# Nanobody mutations at the surface of a MaoC-like protein

The target was a bacterial MaoC-like domain-containing protein. Its site consisted mainly of a long loop near the N-terminus and the neighbouring β-strands.

Target sequence: MSRGISDRVVGDALSGFERLVTQDRVNAYAEASGDHNPIHLDEAYASTSQFGTRIAHGMLSLALVAEMLAIEFPNTWHSGGKLKVRFTAPIFPGETVTTYGEITSIDVIGDETGGVRTATCTVGCKKPDGTDAVTGRATVPLE

Starting nanobody (VHH): DVQLQASGGGSVQAGGSLRLSCVASQNISDMNQVGWYRQVPGSQRERVALILFRHLFYAGSVEGRFTISRDNAKNSIYLQMNNLKPEDSAVYYCRARGDDLYWGQGTQVTVSS

All structures and outcomes were computed predictions, not measurements. Residues were numbered sequentially along each chain, without an antibody scheme. Each candidate was made from the running best and compared with it.

## The CDR2 patch and the CDR3 rim

The first candidate changed binder His55 to Val in CDR2. The histidine had hydrogen-bonded to target Thr98 and rested against Thr98, Lys126 and Pro128. Predicted binding was greatly diminished, and no reliable complex emerged. Valine, short and nonpolar, probably replaced neither the hydrogen bond nor the ring's reach.

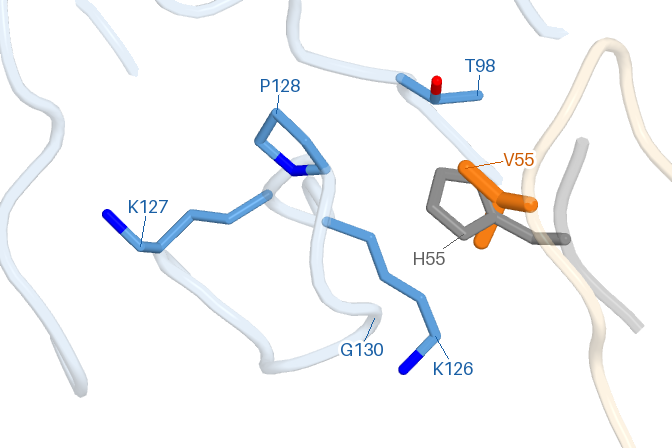
His55 to Val, with the old side chain in gray, the new one in orange, and target residues including Thr98, Lys126 and Pro128 in blue. These views use one predicted model apiece and draw its polar contacts as dashes; a bond that most other predictions lack is treated as absent in the text.

Binder Asp99 to Ser altered a CDR3 residue with no lasting target contact. The variant showed a gain in predicted affinity and became the running best. Serine made no stable contact either, so the contacts did not explain the gain.

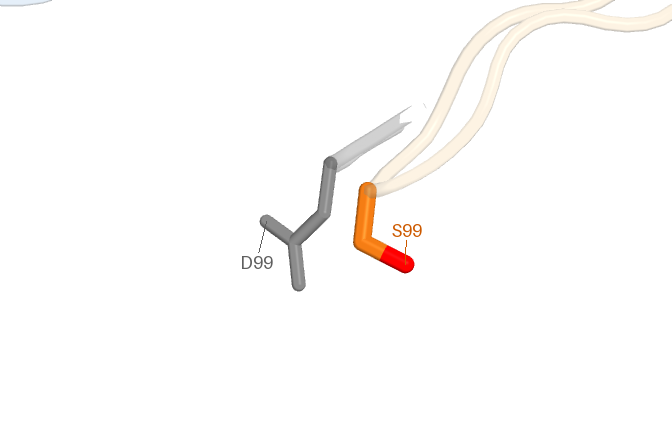
Asp99 to Ser, with no target residue close enough to draw.

Binder Asp100 to Ser replaced the adjacent residue, which had grazed target Ser2. The mutation left predicted affinity about as it was and was not kept. Serine brushed target Met1 instead, apparently trading one marginal contact for another.

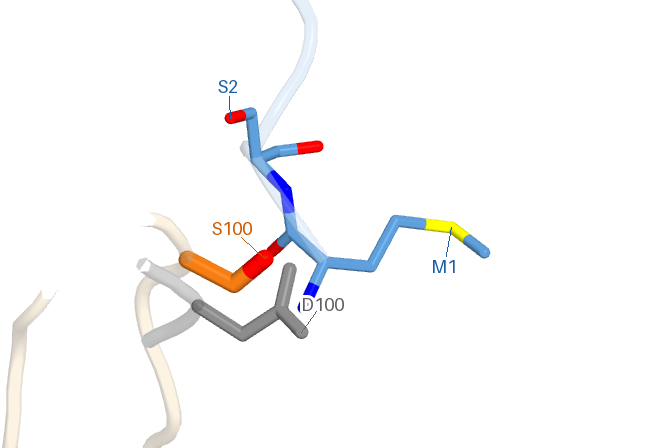
Asp100 to Ser beside target Met1 and Ser2.

In CDR2, binder Phe53 to Arg removed a ring that had lain against target Phe17, Glu18 and Thr98. Modelled binding was sharply diminished, and the nanobody could not be placed with confidence. Despite the nearby glutamate, a flexible, charged side chain seemed a poor substitute for a flat, nonpolar one.

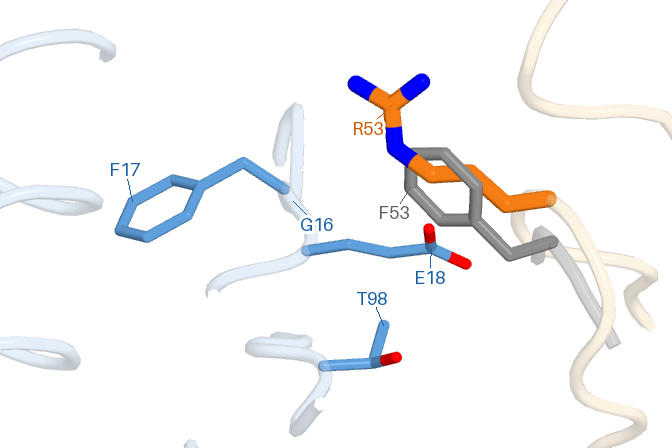
Phe53 to Arg with target Gly16, Phe17, Glu18 and Thr98.

Binder Phe53 to His put a different ring at the same three target residues. This variant showed a large loss in predicted affinity and gave no dependable complex. Aromatic character alone appeared insufficient, perhaps because histidine is smaller and more polar.

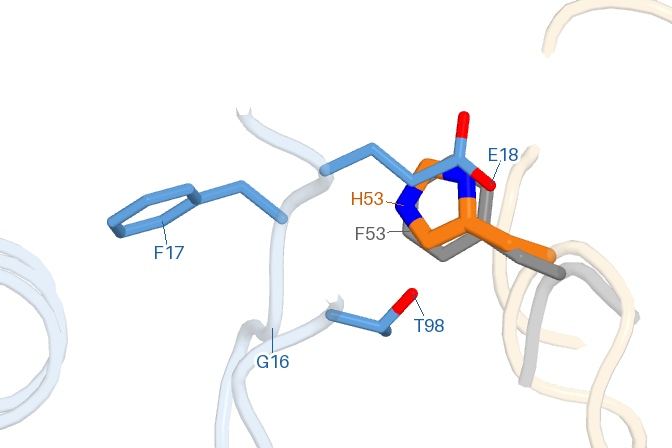
Phe53 to His near target Phe17, Glu18 and Thr98.

## The target's N-terminal loop and adjoining strands

Binder Arg95 to Lys changed a CDR3 residue that had hydrogen-bonded to the backbone of target Ala13. The mutation greatly weakened predicted affinity and left the binding geometry uncertain. Keeping the positive charge was not enough, and the contacts did not account for so large a drop.

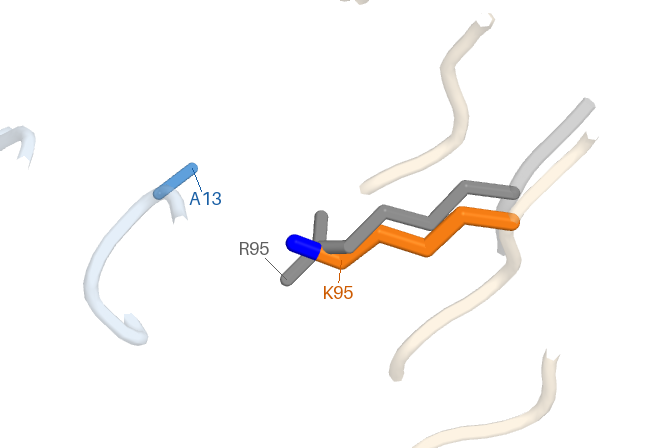
Arg95 to Lys beside target Ala13.

The next candidate changed binder Phe57 to Arg in CDR2, where the ring had leaned on target Tyr100 and Lys126. Computed binding was greatly diminished, with no convincing placement on the target. Arginine likely gave up aromatic packing while bringing a positive charge near the lysine.

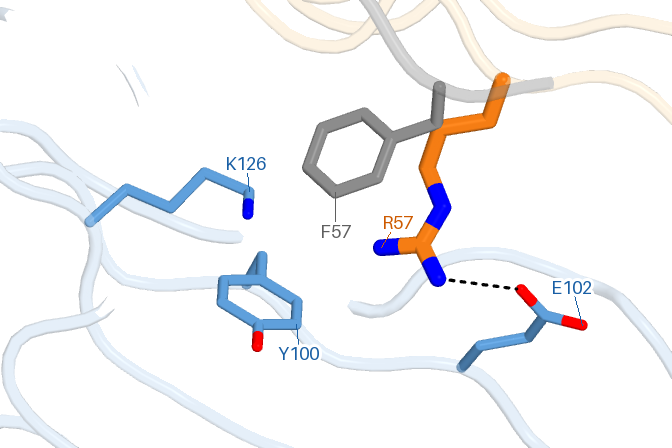
Phe57 to Arg with target Tyr100, Glu102 and Lys126.

Binder Phe53 to Met exchanged the ring contacting target Phe17, Glu18 and Thr98 for a flexible, nonpolar chain. The result was a large loss in predicted affinity, without a reliable bound structure. Together with the arginine and histidine variants, this suggested that the patch needed both the shape and the hydrophobicity of phenylalanine.

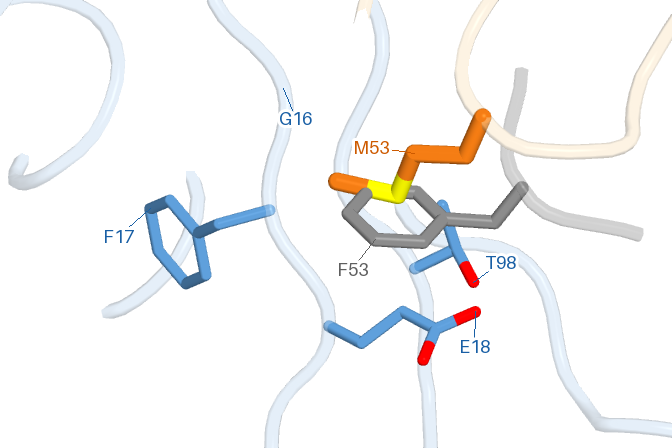
Phe53 to Met alongside target Gly16, Phe17, Glu18 and Thr98.

Binder Leu101 to Ile reshaped a CDR3 side chain that had lightly touched target Met1, Ser2 and Arg3. The mutation improved predicted affinity and joined Ser99 in the running best. Isoleucine only skimmed target Asp12, too little to explain the result, although its branching near the backbone may have steadied CDR3.

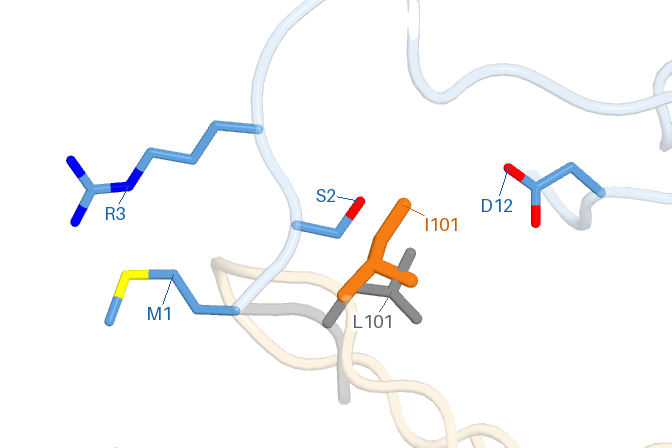
Leu101 to Ile with target Met1, Ser2, Arg3 and Asp12.

In CDR1, binder Gln33 to Arg replaced a residue hydrogen-bonded to the backbone of target Leu14 and Ser15. Predicted binding was severely diminished. Arginine lay against target Ser15 and bonded to the backbone of Gly16 instead. The longer side chain probably overshot the backbone groups that glutamine's amide had matched.

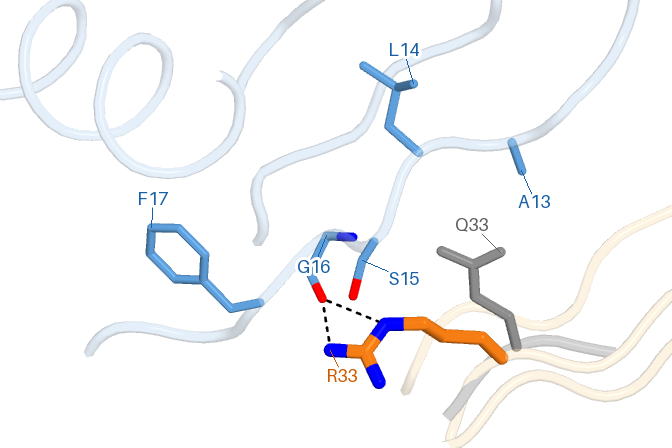
Gln33 to Arg along the target stretch from Ala13 to Phe17.

Binder His55 to Ala removed the ring that had bonded to target Thr98 and contacted Lys126 and Pro128. The variant showed a large loss in computed affinity, and its position on the target was unresolved. As with valine, the likely cause was the combined loss of hydrogen bonding and packing.

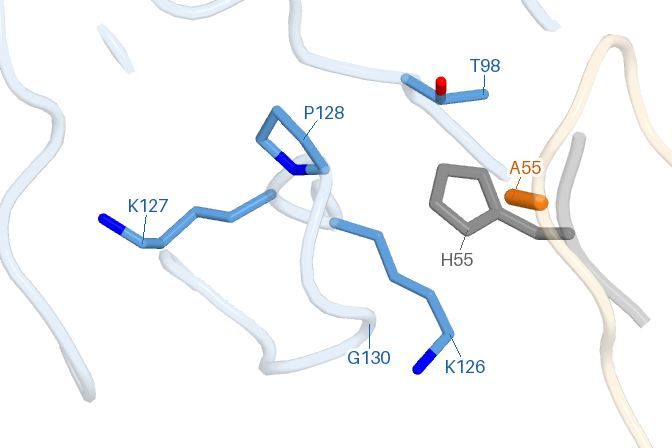
His55 to Ala near target Thr98, Lys126 and Pro128.

Binder Leu52 to Ser shortened a CDR2 side chain seated against target Thr98 and Tyr100. The mutation weakened predicted affinity. Serine only grazed target Ser15, while binder Phe53 gained contact with target Gly16. That addition apparently did not make up for leucine's nonpolar bulk against the strand.

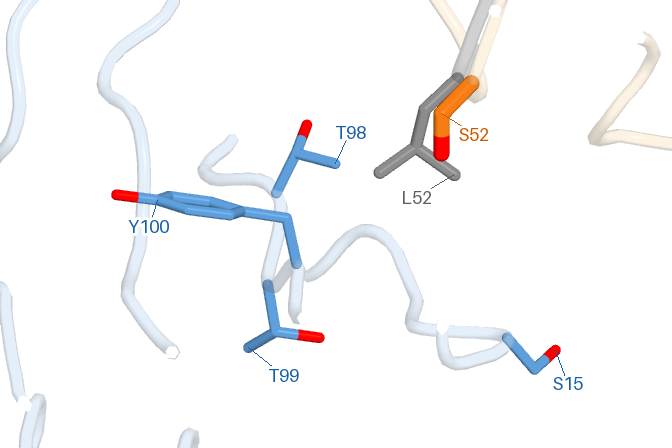
Leu52 to Ser with target Ser15, Thr98, Thr99 and Tyr100.

## Target Ala13 and the interface periphery

Binder Arg95 to Tyr replaced a residue that, in the running best, formed a salt bridge with target Asp12 and a hydrogen bond to the Ala13 backbone. Predicted binding was enhanced, and this candidate became the running best.

Tyrosine made only faint contact with target Ala13. Binder framework residue Arg45 took up a salt bridge with target Asp12, although it also approached the like-charged target Arg3, and binder Leu50 lost its packing against Ala13. The benefit may have come from this rearrangement. Given the lysine result, side-chain shape seemed to matter more than charge at position 95.

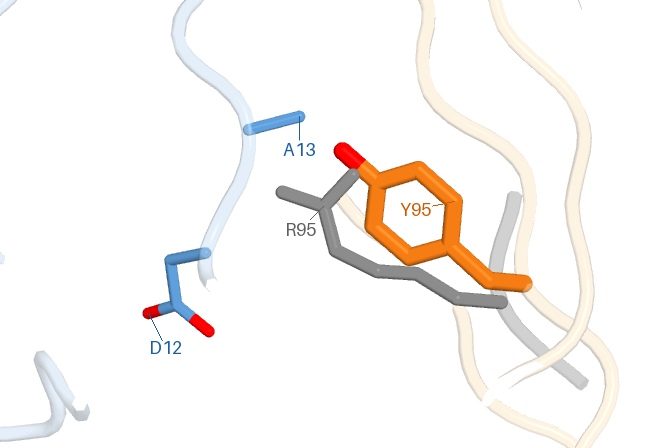
Arg95 to Tyr beside target Asp12 and Ala13.

Binder Asp30 to Gly removed a CDR1 side chain with no persistent target contact. The variant showed essentially no change in predicted affinity and was set aside. Glycine also made no lasting contact, consistent with a position outside the interface.

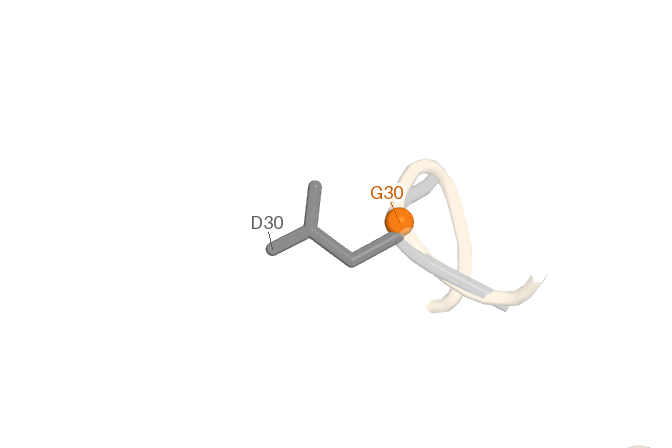
Asp30 to Gly, with no target residue near enough to show.

Binder Asp100 to Glu lengthened a CDR3 residue that had no stable target contact in the running best. The mutation left modelled affinity roughly unchanged and was not carried forward. Glutamate just reached target Ser2. As with serine, the position appeared to contribute little.

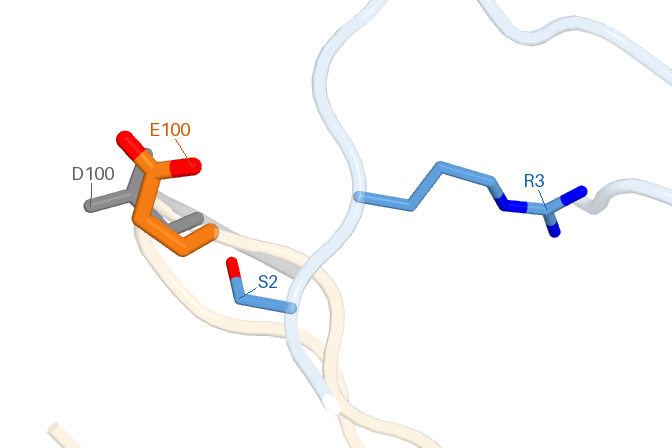
Asp100 to Glu near target Ser2 and Arg3.

Binder Leu50 to Pro changed a CDR2 residue that now only brushed target Ala13. Predicted binding was greatly diminished, and no trustworthy complex was obtained. So light a contact was unlikely to explain the loss. Proline, which restricts the backbone and lacks an amide hydrogen, may have distorted the support for CDR2.

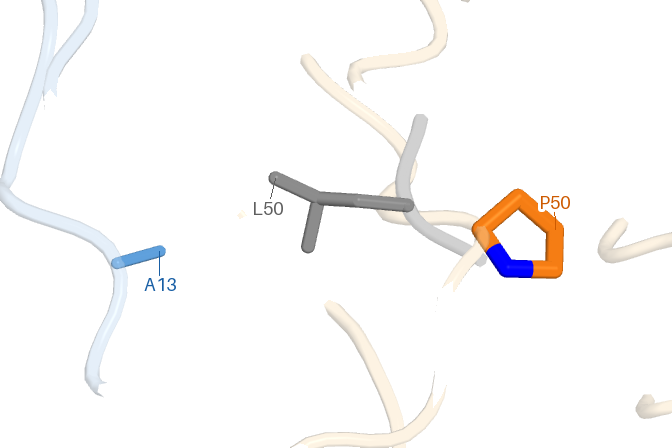
Leu50 to Pro beside target Ala13.

## The interface as a whole

The best design combined Asp99 to Ser, Leu101 to Ile and Arg95 to Tyr. It was predicted to bind far better than the starting nanobody, with moderate confidence in the modelled interface.

Final sequence: DVQLQASGGGSVQAGGSLRLSCVASQNISDMNQVGWYRQVPGSQRERVALILFRHLFYAGSVEGRFTISRDNAKNSIYLQMNNLKPEDSAVYYCYARGSDIYWGQGTQVTVSS

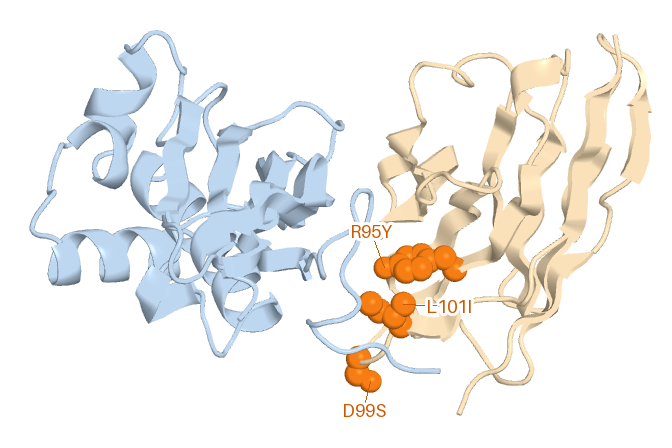
The final complex, with the target in pale blue, the binder in pale orange and the mutated side chains as orange spheres.

Against the target's strands, the predictions favored a closely fitting CDR2. This meant nonpolar Leu52 on target Thr98 and Tyr100, aromatic Phe53 on target Phe17, Glu18 and Thr98, hydrogen-bonding His55 at target Thr98, and aromatic Phe57 on target Tyr100 and Lys126.

Along the target's loop, binder Gln33, Tyr37 and Arg97 supplied hydrogen bonds to the backbone. Binder Arg45, Arg47, Arg54 and Arg97 formed salt bridges with target Asp12, Glu102, Glu18 and Glu72, respectively. Of these polar positions, only Gln33 was tested by mutation.

The predicted gains came from Tyr95, Ser99 and Ile101 in CDR3, all with little or no direct target contact, while binder positions 30 and 100 tolerated the changes tried. The predictions favored refining this rim while avoiding replacement of the CDR2 rings, a small polar residue at 52, arginine at 33, lysine at 95 and proline at 50.